Learning a protein surface through one nanobody's changes

The target is a pyridoxamine 5'-phosphate oxidase N-terminal domain-containing protein from a bacterium, and the sequence below may be a single domain of it.

Target sequence: MDQKVLEFLRKERVCSLTTLLKDGTPHSAAMHFSHLGSPLAFYFSADKAGSKCEDLLDGIPKKAAVVVGFSEEEWITLQMEGKIQVVSDPQAVAEIKKIHYVKNPSSKEFESDPGTIFLEFTPTWWRYTDFNINPPTIVSSKNG

The binder is a nanobody, numbered here sequentially along its chain.

Starting nanobody sequence: EVQLVESGGGLVQAGGSLRLSCVASGIDIGLHYMAWYRQPPGNERDWVATILYEKIDYADSVKGRFTVSRDNAKNTLYLQMNSLEPEDTATYYCWDLSYRIWGQGTLVTVSS

The predicted pose of the binder on its target:
């Protein structure tokens, strides 16, 4: 992944996460996120009783989408499609907590709540668009 | 396929030093979130240290005695263990977050 995309992700804290409900309805929510760059992965802290998790509790990866950058101040956006799943490996949860709570300290208040789970979003496609350049700079996962 | 192979364990007297190696294949160790864990006999695995790029974090019990480093050209992660104590006796594992993969481990025994 291009370094300018990674630097954009380091600066951003909030995304729109879209998951599918059991009936197939798209459900979108603003989420604090954290990430790793290689391979690219995104992490969310969530309440397992929340609507976004309705169809995720079986542990099977499900379709999802993420957008980062929807402020009119920066003119940069990252669109992503991929899979989301609950993180069940205890060692992975422990390490993801370290990553996530450094970036999002306010989320740590819910660490001890029995409903708190972590979600991992793995992009299968992404597109970064920087409209500050003419013509706009586009970097995408597809076709190199 | 991703593989992690630890080596360098052995028997050492208290106060001694060992250097463990974790050779990776199938990933670029310089880009991955990696950790060292250890499992004392009859106990669960304990976190030892974590590395991502230049950031390294240590468990309090090993801070100042253990140092993590890597050689990207050899795709190898190291754990330098100094001032070893009998309580450091464990099987030591390296681990990759993205693939959730462990090495087979290397046994360190610290005698008093």
């Amino acid at each position: 992944m291009d370094q300018k995309v990674l630097e954009f992700l380091r600066k951003e804290r909030v995304c729109s996460l879209t998951t599918l409900l059991k009936d197939g309805t798209p459900h979108s929510a603003a989420m604090h996120f954290s990430h790793l760059g290689s391979p690219l992965a995104f992490y969310f802290s969530a309440d397992k009783a929340g609507s976004k998790c309705e169809d995720l509790l079986d542990g099977i990866p499900k379709k999802a989408a993420v957008v980062v950058g929807f402020s009119e101040e920066e003119w940069i956006t990252l669109q992503m499609e991929g899979k989301i799943q609950v993180v069940s490996d205890p060692q992975a949860v422990a390490e993801i907590k370290k990553i996530h709570y450094v970036k999002n300290p306010s989320s740590k208040e819910f660490e001890s709540d029995p409903g708190t789970i972590f979600l991992e979003f793995t992009p299968t496609w992404w597109r970064y668009t920087d409209f500050n350049i003419n013509p706009p700079t586009i970097v995408s996962s597809k076709n190199g | 396929e991703v593989q992690l192979v630890e080596s360098g364990g052995g028997l050492v007297q208290a106060g001694g030093s060992l250097r463990l190696s974790c050779v990776a294949s199938g990933i670029d160790i310089g880009l991955h979130y990696m950790a060292w864990y250890r499992q004392p006999p009859g106990n669960e695995r304990d976190w030892v240290a974590t590395i991502l790029y230049e950031k390294i974090d240590y468990a309090d019990s090993v801070k100042g005695r253990f140092t993590v480093s890597r050689d990207n050209a050899k795709n190898t992660l190291y754990l330098q263990m100094n001032s070893l104590e009998p309580e450091d006796t464990a099987t030591y594992y390296c681990w990759d977050l993205s693939y959730r993969i462990w090495g087979q481990g290397t046994l360190v025994t610290v005698s008093s």

No one has measured binding here: the structures and the outcomes alike are computed.

The site combines a helical stretch (Gln91, Ala92, Glu95, Ile96, Lys98, Ile99), the nearby Arg10, strand residues Leu36, Tyr43 and Glu120, and loops holding Gly37, Ser38, Pro39, Val87 and Asp89. It is a greasy surface dotted with charge. In the starting nanobody, CDR1 brings Leu31 and His32 to the target's Ser38 and Tyr33 to Leu36, Glu95 and Ile99. CDR3 lays Trp95 and Leu97 along the helix, rests Ser98 on Pro39, and pairs Arg100 with Glu120. In each question, "the parent" is the best design so far.

Q: Explain how Leu31Tyr/Lys55Leu/Ser98Lys changes binding to the target.
A: It is predicted to erode binding badly, so the parent stays. Leu31 (CDR1) rests on the target's Ser38 and Ser98 (CDR3) on Pro39, while Lys55 (CDR2) has no steady contact. The mutant has no reliably placed complex, so its new contacts can't be read. Two larger side chains near that loop may crowd it, but the three changes can't be separated.

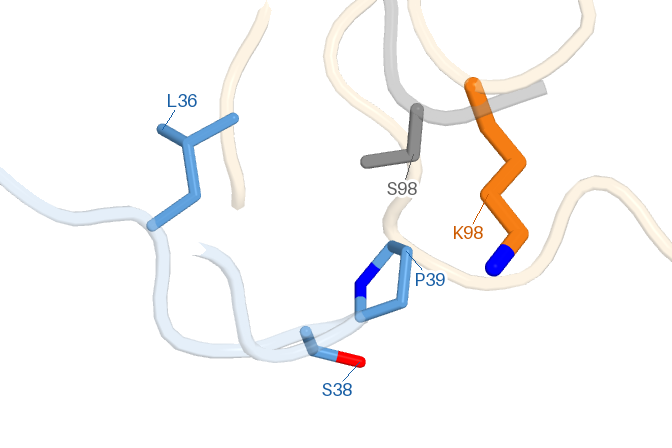
Ser98Lys in close-up, old side chain gray, new one orange, with the target's Leu36, Ser38 and Pro39 in blue. The close-ups each come from a single predicted structure, whose polar contacts are dashed; the text counts only contacts that most of the models share.

Q: True or false: Ala35Val strengthens binding to the target.
A: True, binding is predicted to improve, and this mutant becomes the parent. Residue 35 closes CDR1. Alanine only grazes the target's Glu95; valine packs against it. The likely reason is size: two extra methyl groups fill space that alanine leaves open.

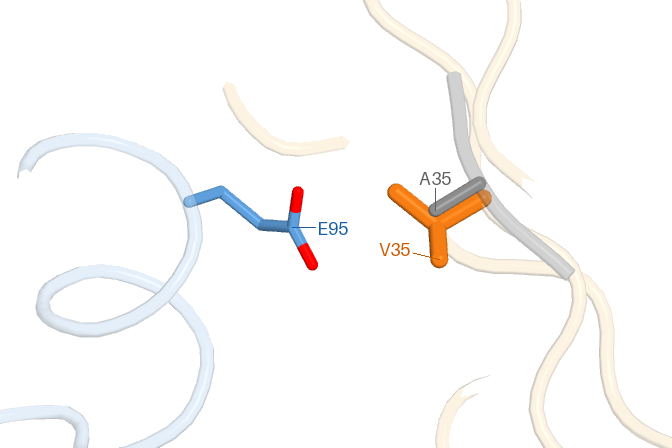
Close-up of Ala35Val with the target's Glu95.

Q: Can the Leu31Ile/Tyr33Lys/Val35Thr variant out-bind the parent?
A: No, it is predicted to fall far short, and the parent stays. Tyr33 (CDR1) packs on the target's Leu36, Glu95 and Ile99 and hydrogen-bonds to Glu95; Val35 packs on Glu95, and Leu31 on Ser38. None of these contacts can be traced with confidence in the mutant. Lysine could attract Glu95 but has no aromatic ring to cover the greasy neighbors, a plausible part of a shared loss.

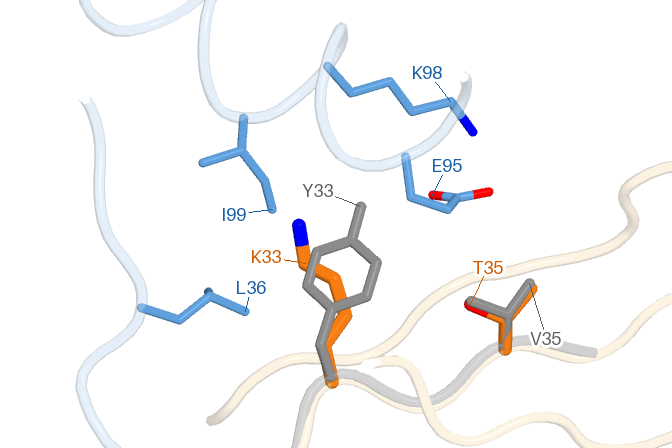
Close-up of Tyr33Lys and Val35Thr, the mutant laid onto the parent's pose, with the target's Leu36, Glu95, Lys98 and Ile99.

Q: Before I put Leu52Tyr/Leu97Tyr/Arg100Ser on the order sheet, tell me: does it hurt binding to the target?
A: Yes, the predicted loss is large, and the parent stays. Leu97 (CDR3) packs on the target's Leu36, Ala92, Glu95 and Ile96. Arg100 (CDR3) pairs with Glu120 and packs on Asp89 and Ala92, while Leu52 (CDR2) just brushes Leu36. The mutant's pose is too uncertain to read. Serine has no charge to offer Glu120, which may contribute, though the blame is shared.

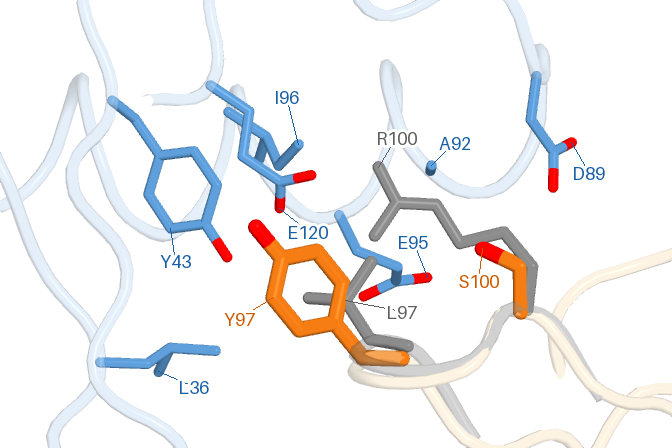
Close-up of Leu97Tyr and Arg100Ser, the mutant laid onto the parent's pose, with the target's Leu36, Tyr43, Asp89, Ala92, Glu95, Ile96 and Glu120.

Q: Explain how Arg100Gly changes binding to the target.
A: It is predicted to erode binding severely, and the parent stays. This change stands alone, so the loss belongs to position 100. The parent's arginine forms a salt bridge with the target's Glu120 and packs on Asp89 and Ala92. Glycine has no side chain to do either, which probably explains why no dependable pose remains.

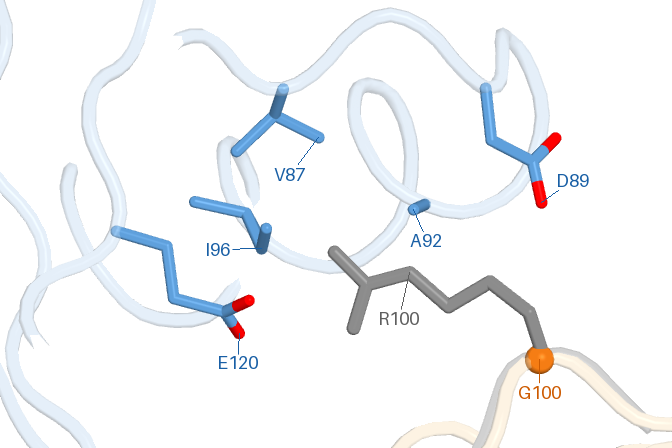
Close-up of Arg100Gly, the mutant laid onto the parent's pose, with the target's Val87, Asp89, Ala92, Ile96 and Glu120.

Q: True or false: Tyr53Glu strengthens binding to the target.
A: True, a better binder is predicted, and this mutant becomes the parent. Tyr53 (CDR2) only skims the target's Ser38, and Glu53 makes no steady contact at all. Elsewhere, His32 now packs on Pro39. That is a small shift, and the contacts don't really explain the gain.

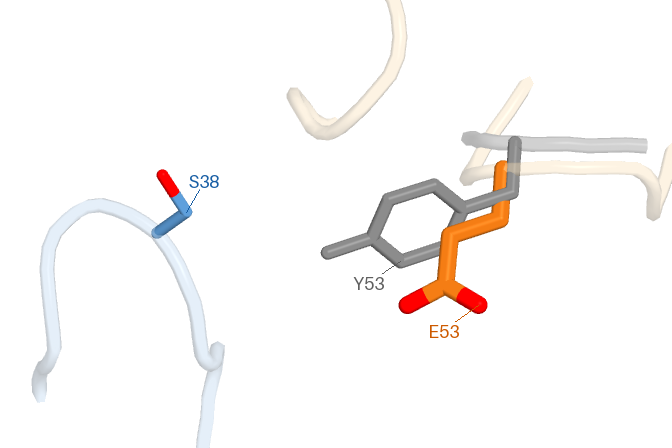
Close-up of Tyr53Glu with the target's Ser38.

Q: Can the His32Ser/Trp95Tyr/Leu97Val variant out-bind the parent?
A: No, it is predicted to be far weaker, and the parent stays. His32 hydrogen-bonds to the backbone of the target's Ser38 and packs on Pro39. Trp95 (CDR3) covers Gln91, Ala92 and Glu95, and Leu97 covers Leu36, Ala92, Glu95 and Ile96. The mutant's contacts can't be assigned. All three replacements are smaller, so lost greasy coverage is a fair guess, with no way to divide it.

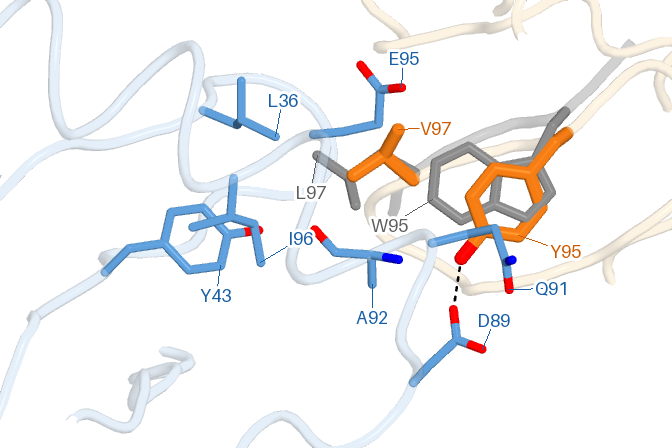
Close-up of Trp95Tyr and Leu97Val with the target's Leu36, Tyr43, Asp89, Gln91, Ala92, Glu95 and Ile96.

Q: Before I put His32Arg on the order sheet, tell me: does it hurt binding to the target?
A: No, it is predicted to be essentially neutral, and the parent stays. Histidine's hydrogen bond to the Ser38 backbone and its packing on Pro39 both fade to light touches under arginine. Since binding is expected to hold anyway, those histidine contacts probably contribute little.

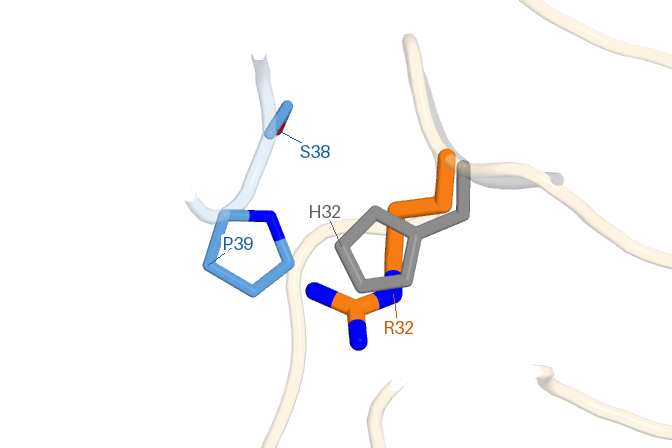
Close-up of His32Arg with the target's Ser38 and Pro39.

Q: Explain how Leu31Asp/Ser98Ala/Arg100Ser changes binding to the target.
A: It is predicted to erode binding heavily, and the parent stays. In the parent, Leu31 packs on the target's Ser38, Ser98 on Pro39, and Arg100 on Ala92 while pairing with Glu120. The mutant settles into no trustworthy pose. Removing arginine's charge is a likely contributor, given that Arg100Gly alone is also predicted to fail; the other two changes remain unresolved.

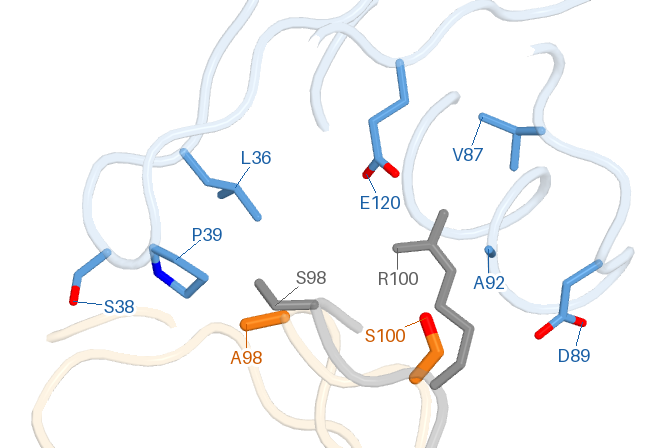
Close-up of Ser98Ala and Arg100Ser, the mutant laid onto the parent's pose, with the target's Leu36, Ser38, Pro39, Val87, Asp89, Ala92 and Glu120.

Q: True or false: His32Met/Tyr33Arg/Leu97Phe strengthens binding to the target.
A: False; binding is predicted to get much weaker, and the parent stays. Yet the contacts look rich. Met32 keeps Pro39, Arg33 forms a salt bridge with Glu95 and packs on Leu36 and Ile99, and Phe97 adds Tyr43 and Ile99 to leucine's contacts. Thr50 and Trp47 gain contacts too, while Tyr37 loses its hydrogen bond to Glu95 and Leu52 its packing on Leu36. This tally doesn't account for so large a drop.

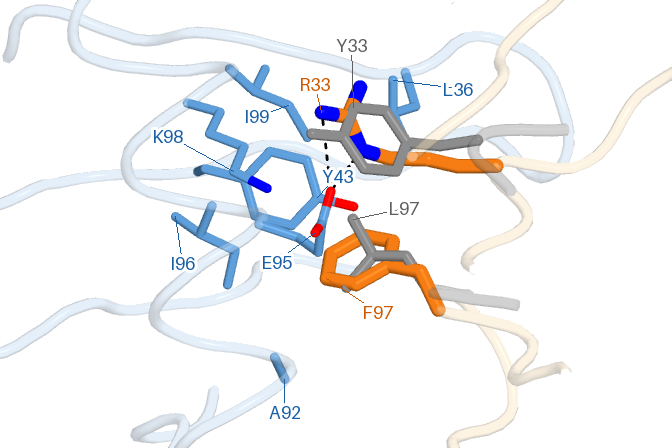
Close-up of Tyr33Arg and Leu97Phe with the target's Leu36, Tyr43, Ala92, Glu95, Ile96, Lys98 and Ile99.

Q: Can the Tyr33Arg variant out-bind the parent?
A: No, it is predicted to fall far short even alone, and the parent stays. Arg33 gains a salt bridge with the target's Glu95 and keeps Ile99, but tyrosine's packing on Leu36 goes. Tyr37 also loses its hydrogen bond to Glu95, while Thr50 gains one. A flexible charged chain is probably a poor stand-in for an aromatic ring here, even beside an acid.

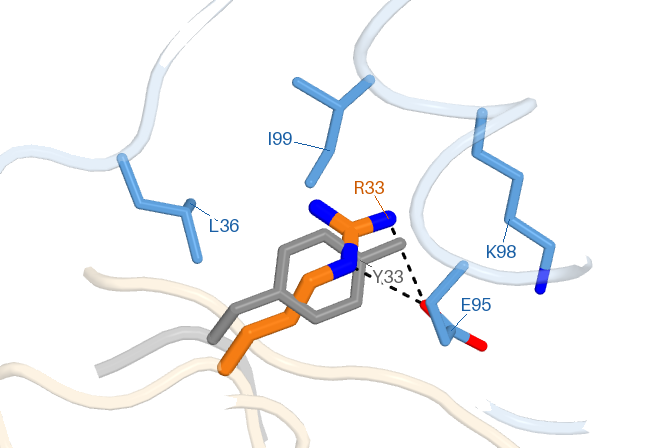
Close-up of Tyr33Arg with the target's Leu36, Glu95, Lys98 and Ile99.

Q: Before I put Ser98Leu on the order sheet, tell me: does it hurt binding to the target?
A: Yes, binding is predicted to suffer greatly, and the parent stays. Ser98 is a small CDR3 residue resting on the target's Pro39. Leucine is greasy, as proline is, yet no confident placement results. Its extra bulk may not fit at this spot.

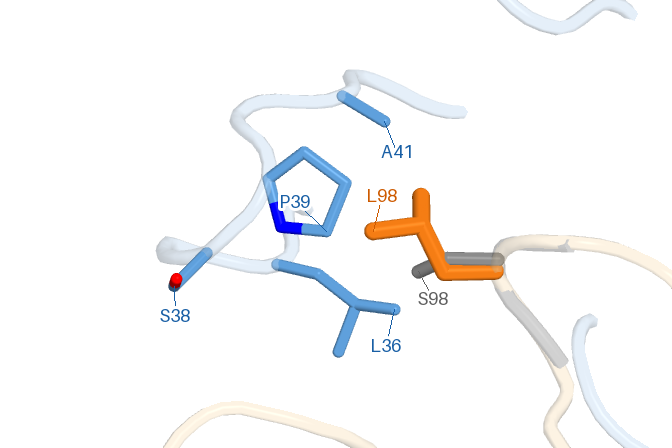
Close-up of Ser98Leu, the mutant laid onto the parent's pose, with the target's Leu36, Ser38, Pro39 and Ala41.

Q: Explain how Tyr33Asp changes binding to the target.
A: It is predicted to erode binding drastically, and the parent stays. Tyrosine packs on the target's Leu36, Glu95 and Ile99 and hydrogen-bonds to Glu95. Aspartate is short and negative, so it likely gives up the greasy contact and repels Glu95. The resulting complex can't be placed reliably.

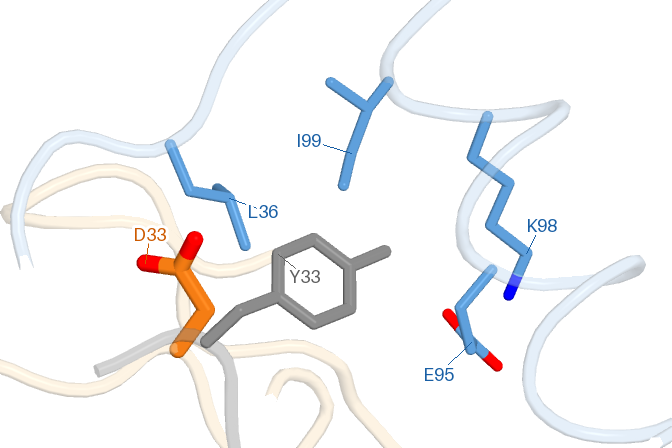
Close-up of Tyr33Asp, the mutant laid onto the parent's pose, with the target's Leu36, Glu95, Lys98 and Ile99.

Q: True or false: Leu31Trp/Ser98Tyr/Tyr99Leu strengthens binding to the target.
A: False; a much weaker binder is predicted, and the parent stays. Trp31 only grazes the target's Ser38, where leucine packs. Tyr98 still packs on Pro39, as serine does, and Leu99 loses tyrosine's faint touch on Pro39. Extra bulk at 31 and 98 may strain the fit, but the changes aren't separated.

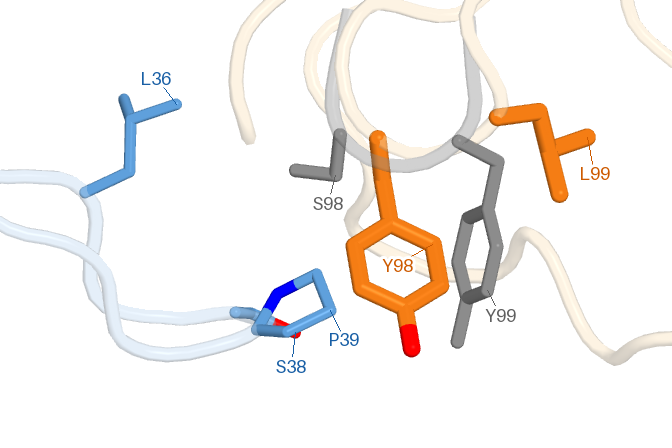
Close-up of Ser98Tyr and Tyr99Leu with the target's Leu36, Ser38 and Pro39.

Q: Can the His32Asp/Val35Ala/Glu53Asp variant out-bind the parent?
A: No, it is predicted to be far weaker, and the parent stays. His32 contacts the target's Ser38 and Pro39, Val35 packs on Glu95, and Glu53 has no steady contact. The mutant's own contacts are too uncertain to read. Val35Ala restores the smaller residue, which probably costs something, but the share of each change is unknown.

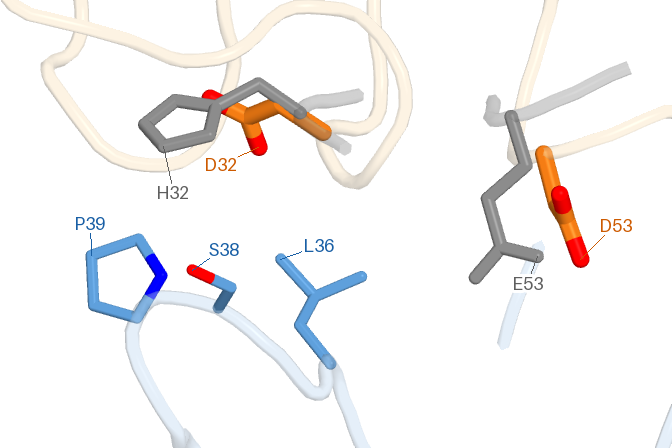
Close-up of His32Asp and Glu53Asp with the target's Leu36, Ser38 and Pro39.

Q: Before I put Leu31Ile/Tyr33Leu/Ser98Asp on the order sheet, tell me: does it hurt binding to the target?
A: Yes, a large loss is predicted, and the parent stays. The parent sets Leu31 on the target's Ser38, Tyr33 on Leu36, Glu95 and Ile99, and Ser98 on Pro39; the mutant has no well-defined pose. Leu33 is greasy but can't replace tyrosine's hydrogen bond to Glu95, a likely part of a combined failure.

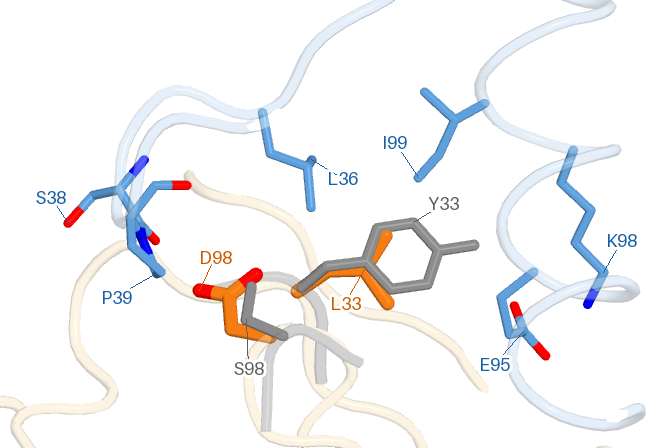
Close-up of Tyr33Leu and Ser98Asp, the mutant laid onto the parent's pose, with the target's Leu36, Ser38, Pro39, Glu95, Lys98 and Ile99.

Q: Explain how Leu31Asp/His32Asn/Leu52Phe changes binding to the target.
A: It is predicted to erode binding strongly, and the parent stays. Asp31 loses leucine's packing on the target's Ser38, and Asn32 barely reaches Ser38 and Pro39. Phe52 still packs on Leu36, and Glu53 gains a salt bridge with Arg10. Trading greasy Leu31 for a charge may hurt, but the contacts don't settle which change matters most.

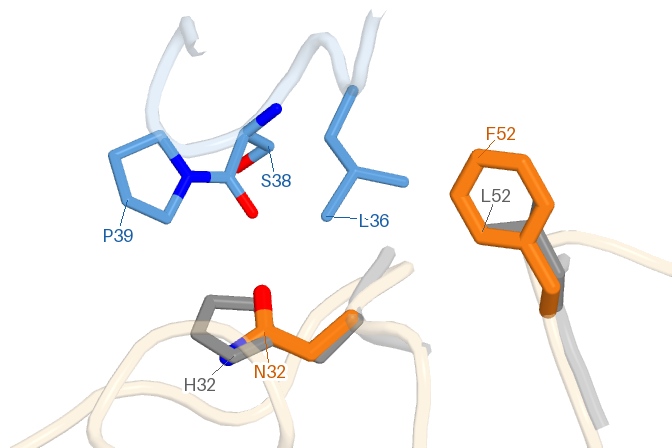
Close-up of His32Asn and Leu52Phe with the target's Leu36, Ser38 and Pro39.

Q: True or false: Leu31Met/Thr50Ala/Leu52Tyr strengthens binding to the target.
A: True, binding is predicted to improve, and this mutant becomes the parent. Met31 touches the target's Ser38 more lightly than leucine, and Ala50 still grazes Glu95 but no longer Lys98. Tyr52 keeps leucine's packing on Leu36 and adds a hydrogen bond to the backbone of Gly37. Trp47 gains a hydrogen bond to Glu95, and Glu53 a salt bridge with Arg10. Tyrosine's mix of ring and polar group plausibly helps, though the gain belongs to all three changes together.

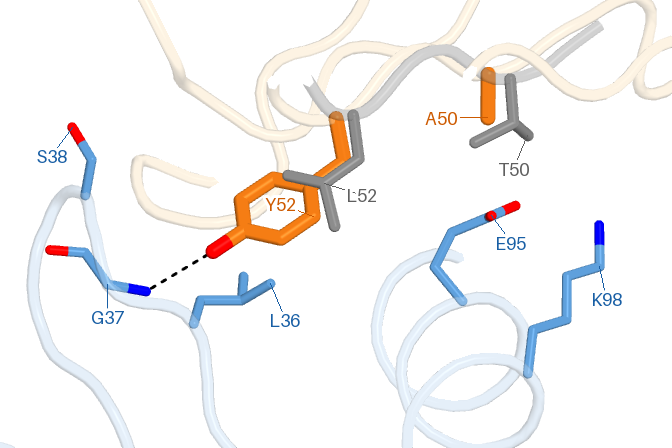
Close-up of Thr50Ala and Leu52Tyr with the target's Leu36, Gly37, Ser38, Glu95 and Lys98.

That last mutant is the best design overall, predicted to be far better than the starting nanobody. It carries Leu31Met/Ala35Val/Thr50Ala/Leu52Tyr/Tyr53Glu.

Final nanobody sequence: EVQLVESGGGLVQAGGSLRLSCVASGIDIGMHYMVWYRQPPGNERDWVAAIYEEKIDYADSVKGRFTVSRDNAKNTLYLQMNSLEPEDTATYYCWDLSYRIWGQGTLVTVSS

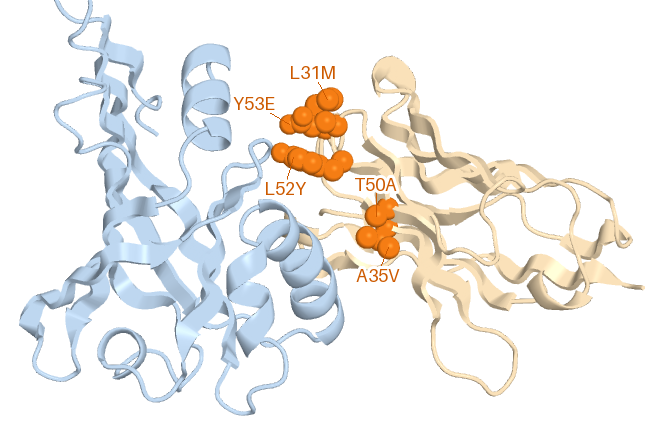
The whole final complex, target pale blue and nanobody pale orange, with the side chains that differ from the start as orange spheres.

What does this target want from a binder? The predictions favor an aromatic residue with a polar group at 33: tyrosine covers Leu36 and Ile99 while bonding to Glu95, and arginine or aspartate alone is predicted to cost a great deal. They favor arginine at 100, facing Glu120; glycine alone is predicted to fail, and both mutants with serine there fail too. At 98 they favor small serine against Pro39. Leucine alone is predicted to do badly, while alanine, aspartate, lysine and tyrosine fail only in company, so their own effects stay open.

Valine at 35 is favored over alanine beside Glu95. Trp95 and Leu97 cover the helix and are best kept, though their replacements were never tried alone. Position 32 is forgiving of arginine, at least. Glutamate at 53 is favored over tyrosine, and in the final design it pairs with Arg10. Tyrosine at 52 looks promising beside Leu36 and Gly37, but it succeeds only together with Met31 and Ala50, and fails in other company. Above all, avoid stripping the charge facing Glu120, and don't assume that a new salt bridge to Glu95 can repay the loss of Tyr33.